The starting design was a nanobody that the modelling could not place on its target, the GpW protein from Selenomonas, with any certainty.

Target sequence (possibly one domain of the protein): MARTVTTVQARLELYYEAERRILAGAQSYTIGNRQLTRANLAEIRKTISQLEDELEALMGKSRGISKRVVFMG

Starting nanobody: QVQLQESGGGLVQPGGSLRLSCAASGRIPSFNLMSWFRQAPGKEREFVATAASNGEPPFYADSVQGRFTVSRDNAKNTVYLQMNSLKPEDTAVYYCAIFQFSRRRGSQRYWGQGTQVTVSS

Residues are numbered sequentially along each chain, without an antibody numbering scheme. All structures and changes in binding were computed, and none was checked by measurement. Each step mutated the best design so far, called the reference, and was compared with it.

## Step 1: F101I

F101I, in CDR3, improved predicted binding and gave the new reference. The nanobody now had a defined position, with Ile101 against Leu55 on a target helix. Isoleucine is as hydrophobic as phenylalanine but less bulky, so it may have fitted beside this leucine where a rigid ring could not.

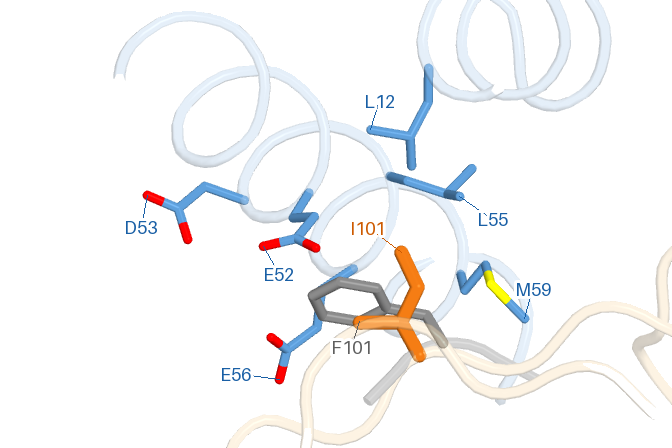
F101I near target Leu55, Glu56 and Met59, with the old side chain gray, the new one orange and target residues blue. Dashes in these pictures mark polar contacts in a single prediction; the text counts only contacts that most of the models share.

## Step 2: P58M+F99Y

With P58M+F99Y, predicted affinity fell sharply, and the reference stood. Pro58 in CDR2 had only grazed target Thr6, whereas Phe99 in CDR3 had nestled among target Gln9, Leu12, Tyr16 and Leu55. The variant could not be placed reliably. A tyrosine hydroxyl may have been unwelcome in that largely nonpolar patch, or losing proline may have loosened CDR2.

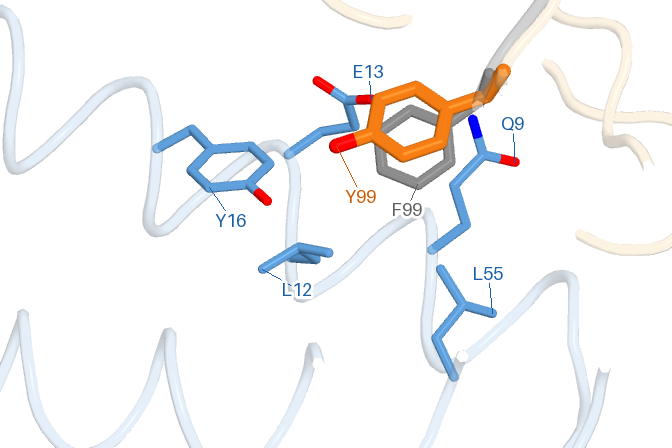
F99Y laid onto the earlier design's pose, near target Gln9, Leu12, Tyr16 and Leu55.

## Step 3: Q100W

Q100W left predicted binding essentially unchanged and was not kept. Gln100 in CDR3 had no lasting contact with the target, and the tryptophan merely brushed target Met59. A large hydrophobic ring usually helps by being buried, and this one seemed to bury little against the target.

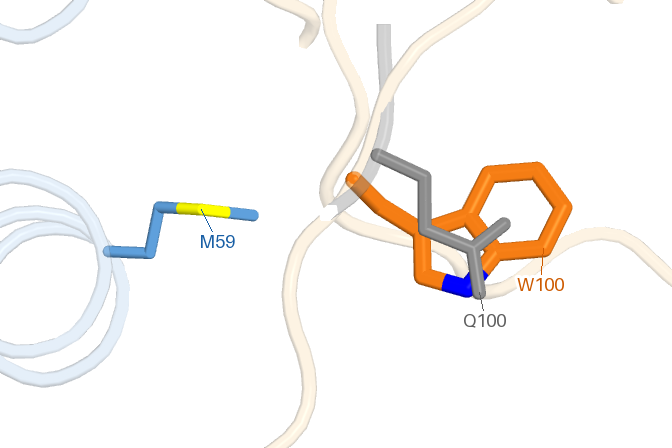
Q100W beside target Met59.

## Step 4: E56D+F99M

The pair E56D+F99M was superior by the score and was carried forward. In CDR2, Glu56 had leaned on target Val5 and Thr6, hydrogen bonding to both backbones and to the Thr6 side chain. The shorter Asp56 lay against Thr4 and Val5 and kept the Val5 backbone bond. A carboxylate suits the start of a helix, where backbone NH groups lack partners.

Met99 retained target Gln9 and Leu12 but gave up the phenylalanine's contacts with Tyr16 and Leu55. The contacts, thinner than before, did not explain the gain, and neither mutation could be credited alone.

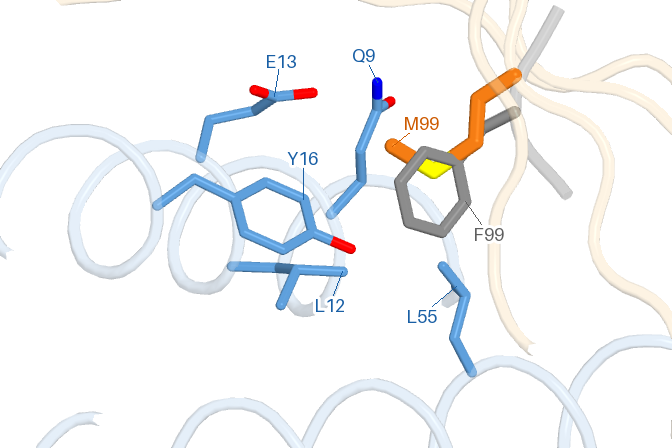
F99M among target Gln9, Leu12, Tyr16 and Leu55.

## Step 5: F31V

F31V greatly reduced predicted binding and was dropped. Phe31 in CDR1 had bridged target Val5 and Met59, hydrophobic residues far apart in sequence. With valine, no dependable pose emerged. In this background, the smaller side chain probably left too much of that space empty.

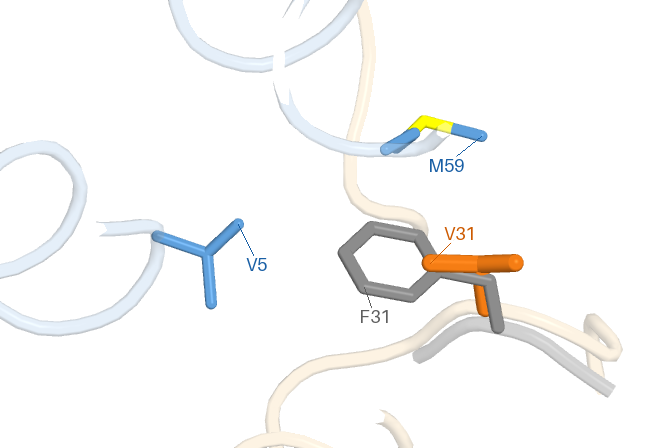
F31V laid onto the earlier design's pose, with target Val5 and Met59.

## Step 6: F31N+D56E

F31N+D56E proved inferior by the score, so the reference held. The small, polar Asn31 lost target Val5 and scarcely reached Met59, while Glu56 recovered its hydrogen bonds to target Thr6.

The nanobody also shifted. Its Glu44, Phe47 and Met99 picked up target Tyr29, Leu14 and Glu13, respectively. Meanwhile Leu33 left target Val5, Phe37 left Glu13, and Ser35 lost its hydrogen bond to Gln9. The restored bonds at position 56 apparently did not offset these losses, though the two mutations were not separated.

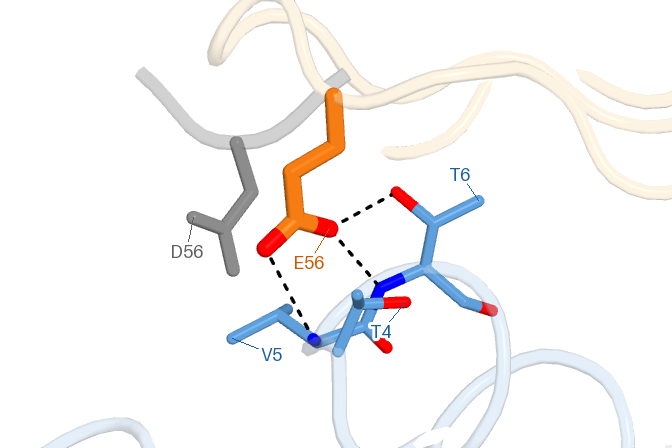
D56E beside target Thr4, Val5 and Thr6.

## Step 7: F31L

Predicted affinity fell with F31L, which was set aside. Leucine stayed against target Met59 but did not reach Val5 as phenylalanine had. The pose moved, breaking the salt bridge from framework Glu44 to target Arg21 and parting CDR3 Arg109 from target Tyr16. Hydrophobic character alone seemed insufficient to replace the ring in this reference.

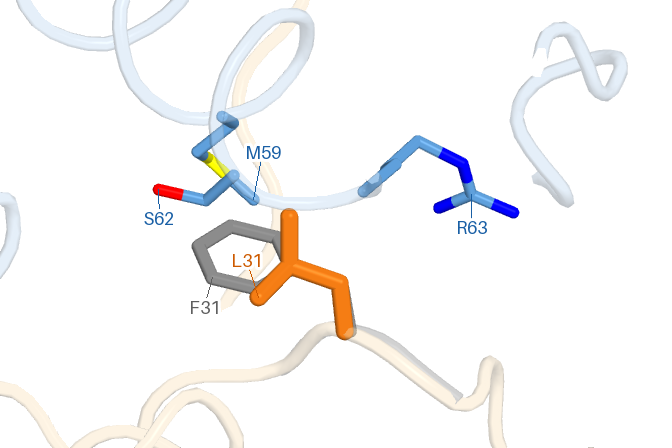
F31L near target Met59, Ser62 and Arg63, with the old binder laid onto the new pose.

## Step 8: F31V+Q100W

Together, F31V+Q100W improved predicted binding, and both entered the reference. Val31 lay against target Met59, Ser62 and Arg63, where Phe31 had spanned Val5 and Met59. Trp100 again made only light contact with Met59, replacing a glutamine that had no stable partner.

This variant differed from the one in step 5 only by Q100W, so the tryptophan was what made valine workable, despite being neutral on an earlier reference. Its slight contact did not show why. One possibility was that added bulk near Met59 compensated for the missing phenylalanine ring.

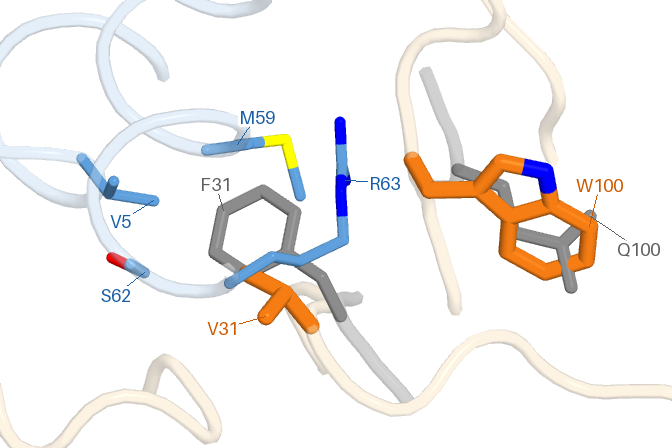
F31V+Q100W with target Val5, Met59, Ser62 and Arg63.

## Step 9: I101Y

I101Y caused a steep fall in predicted affinity and was discarded. Ile101 had rested on target Leu55 and Glu56, but with tyrosine the nanobody had no settled position. This echoed the starting phenylalanine and suggested that an aromatic ring fitted poorly against this stretch of helix.

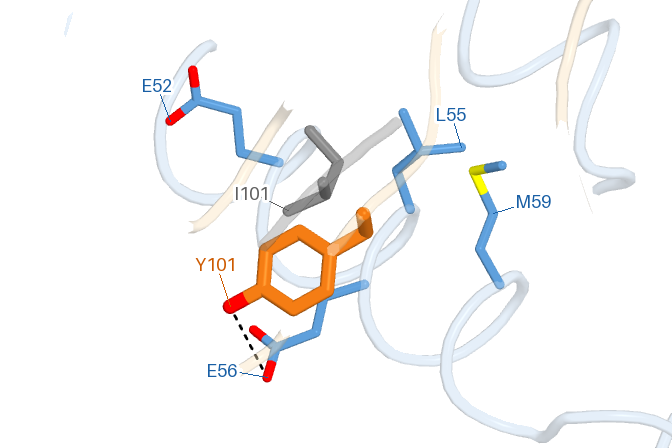
I101Y near target Glu52, Leu55, Glu56 and Met59.

## Step 10: P58G+F59I

By the score, P58G+F59I was far inferior, and the reference remained. In CDR2, Phe59 had covered target Thr6, Thr7 and Ala10, whereas Ile59 reached only Thr6. Gly58 lost the proline's faint touch on Thr6, and the nanobody adopted a different pose. A flat ring probably covered these small side chains better, and glycine may also have made the loop too flexible.

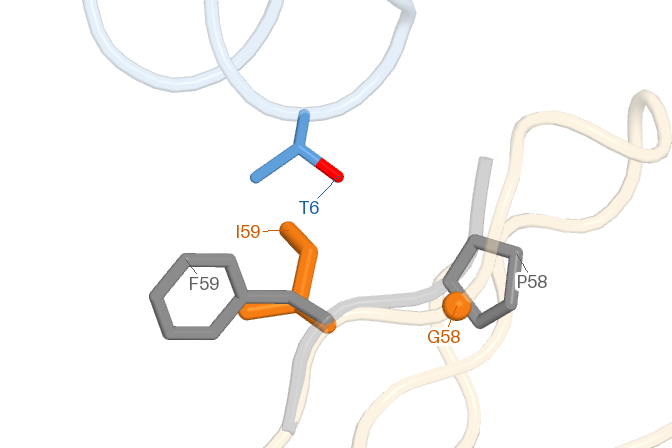
P58G+F59I near target Thr6, with the old binder laid onto the new pose.

## Step 11: N32Y+D56W

Predicted binding was much reduced by N32Y+D56W, and neither mutation was kept. Asn32 in CDR1 had skimmed target Met59, and Asp56 had sat against target Thr4 while hydrogen bonding to the Val5 backbone. The variant yielded no trustworthy placement. Tryptophan could not accept that bond as a carboxylate does, and either large ring might have crowded the interface.

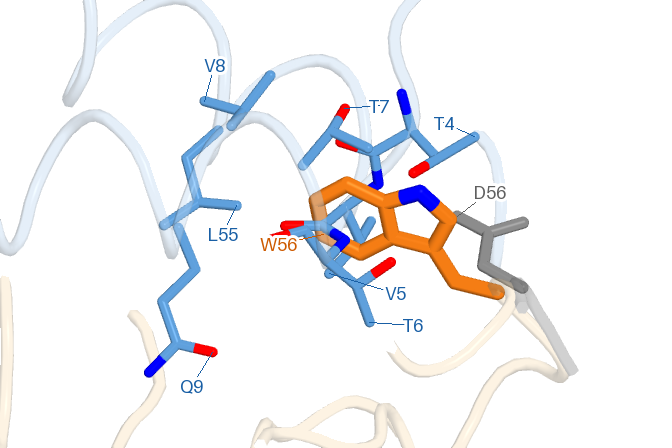
D56W laid onto the earlier design's pose, near target Thr4, Val5 and Thr6.

## Step 12: S35T

S35T lowered predicted affinity steeply, leaving the reference in place. Like the serine, Thr35 in CDR1 hydrogen bonded to target Gln9, although CDR3 Ser107 lost its bond to target Tyr16. These contacts hardly accounted for so large a drop. Threonine's extra methyl group may have strained a tight space.

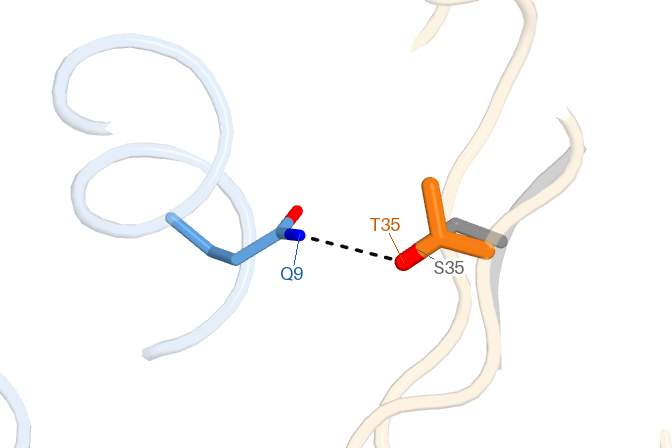
S35T beside target Gln9.

## Step 13: S107L+Q108S

Predicted affinity rose with S107L+Q108S, which became the reference. In CDR3, Ser107 had hydrogen bonded to target Tyr16, and Leu107 traded that bond for glancing contacts with Tyr16 and Glu52. Neither glutamine nor serine at position 108 engaged the target consistently. Leucine may have added some nonpolar cover, or the pair may have favored a better loop shape. Either way, the Tyr16 bond was dispensable here, making its loss a doubtful explanation for step 12.

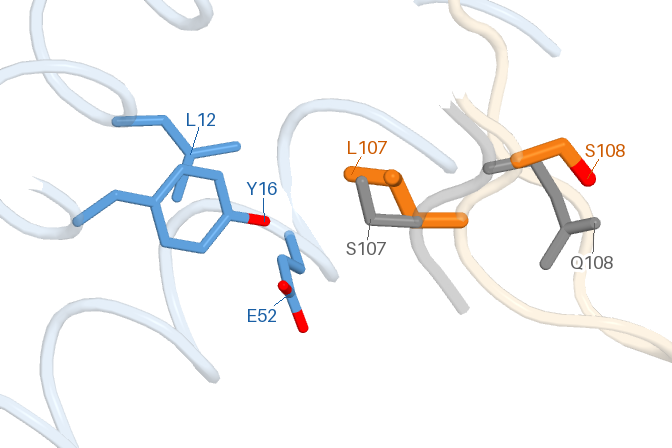
S107L+Q108S near target Leu12, Tyr16 and Glu52.

## Step 14: S35R+R103L

S35R+R103L came out far inferior by the score and was rejected. Ser35 had bonded to target Gln9, and Arg103 in CDR3 had lain against target Glu56. Afterward the binding position was unresolved. If space at position 35 was tight, as threonine had suggested, arginine would have fitted badly, but removing a positive charge beside the target's glutamate could also have contributed.

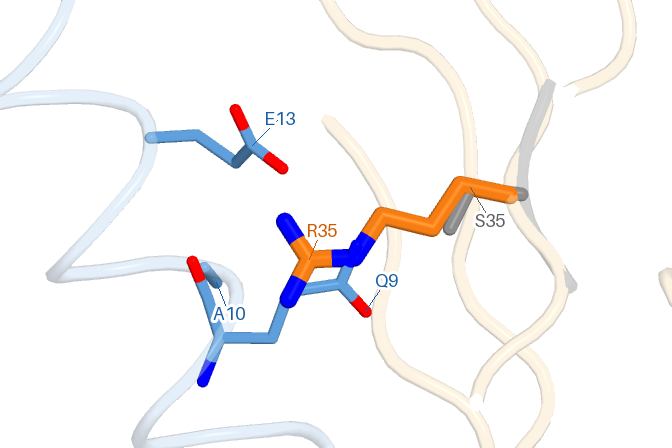
S35R laid onto the earlier design's pose, near target Gln9, Ala10 and Glu13.

## Step 15: D56T+I101H

D56T+I101H reduced predicted binding and was not adopted. Thr56 touched target Thr4, Val5 and Thr6 but lacked the aspartate's backbone hydrogen bond. Ile101 had contacted target Glu52, Leu55, Glu56 and Met59, and the more polar histidine kept only the last two.

Elsewhere, the nanobody's Leu107 settled onto target Glu52 and Leu55, while Met99 lost target Gln9. Either the missing bond or the poorer fit at position 101 could have caused the decline.

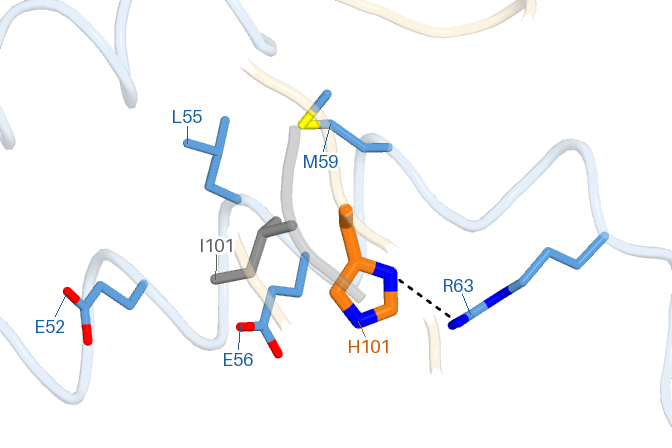
I101H near target Glu52, Leu55, Glu56 and Met59.

## Step 16: L33H+I101Y

Under L33H+I101Y, predicted affinity dropped heavily, and the reference stayed. Leu33 in CDR1 had been wedged among target Val5, Thr6, Gln9, Leu55 and Met59, and Ile101 had shared the last two while also reaching Glu52 and Glu56. No convincing pose remained. Histidine seemed ill suited to the leucine's largely nonpolar surroundings, but I101Y alone had already abolished the pose in step 9, so the cost of L33H was unknown.

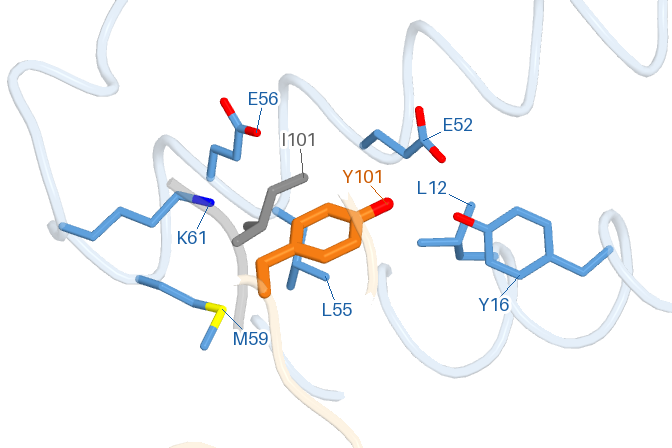
I101Y with target Glu52, Leu55, Glu56 and Met59 among the surrounding residues.

## Step 17: L107V

With L107V, predicted binding stayed about level, and leucine was retained. Val107 sat more firmly against target Glu52 but no longer brushed Tyr16, and the nanobody's Leu33 lost target Met59. These small changes may have balanced out, and position 107 appeared to tolerate either aliphatic side chain.

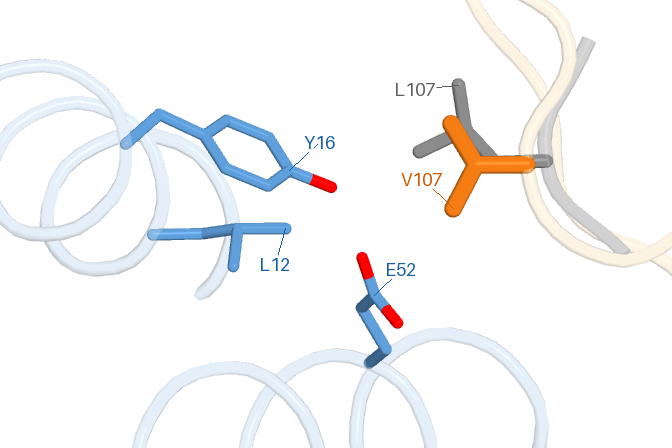
L107V near target Leu12, Tyr16 and Glu52.

## The final design

The best design came from step 13 and carried F31V+E56D+F99M+Q100W+F101I+S107L+Q108S. It was far superior to the start by the score, and its interface was predicted with confidence.

Final sequence: QVQLQESGGGLVQPGGSLRLSCAASGRIPSVNLMSWFRQAPGKEREFVATAASNGDPPFYADSVQGRFTVSRDNAKNTVYLQMNSLKPEDTAVYYCAIMWISRRRGLSRYWGQGTQVTVSS

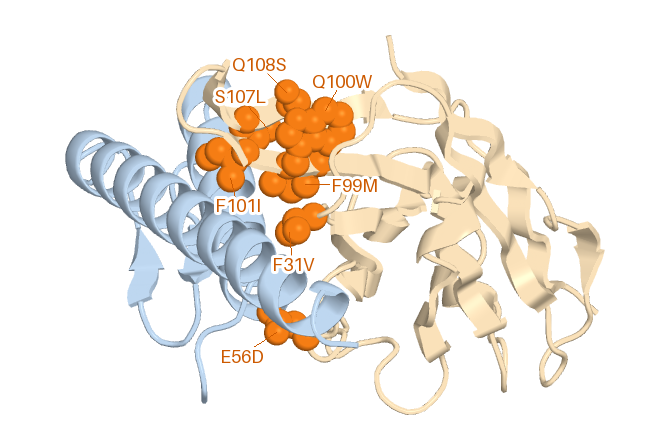
The whole final complex, with the target pale blue, the binder pale orange and side chains that differ from the start as orange spheres.

## What this target wanted from a binder

The predictions favored hydrophobic cover over target Val5, Leu55 and Met59. The nanobody's Leu33 reached all three, and the aliphatic Ile101 covered the latter two. Val31 and Trp100 joined them at Met59 and were favored as a pair.

Along the target's N-terminal helix, the modelled interface relied on a carboxylate at binder position 56 for the Val5 backbone, the Phe59 ring over Thr6, Thr7 and Ala10, and Met99 against Gln9. The small hydroxyl residues Ser35 and Thr50 hydrogen bonded to Gln9. Further out, binder Arg109 and Glu44 formed salt bridges with target Glu13 and Arg20, although Glu44 also sat near the like-charged Glu17. Binder Asn54 bonded to target Ser62, and Arg103 lay against target Glu56. Several of these contacts were never probed by mutation.

The predictions argued most clearly against rings at binder position 101, enlarging Ser35, and shrinking Phe31 without Trp100. Replacing Pro58, Phe59 or Leu33, or removing the carboxylate at position 56, also fared poorly, but only alongside other mutations, so those warnings were less certain.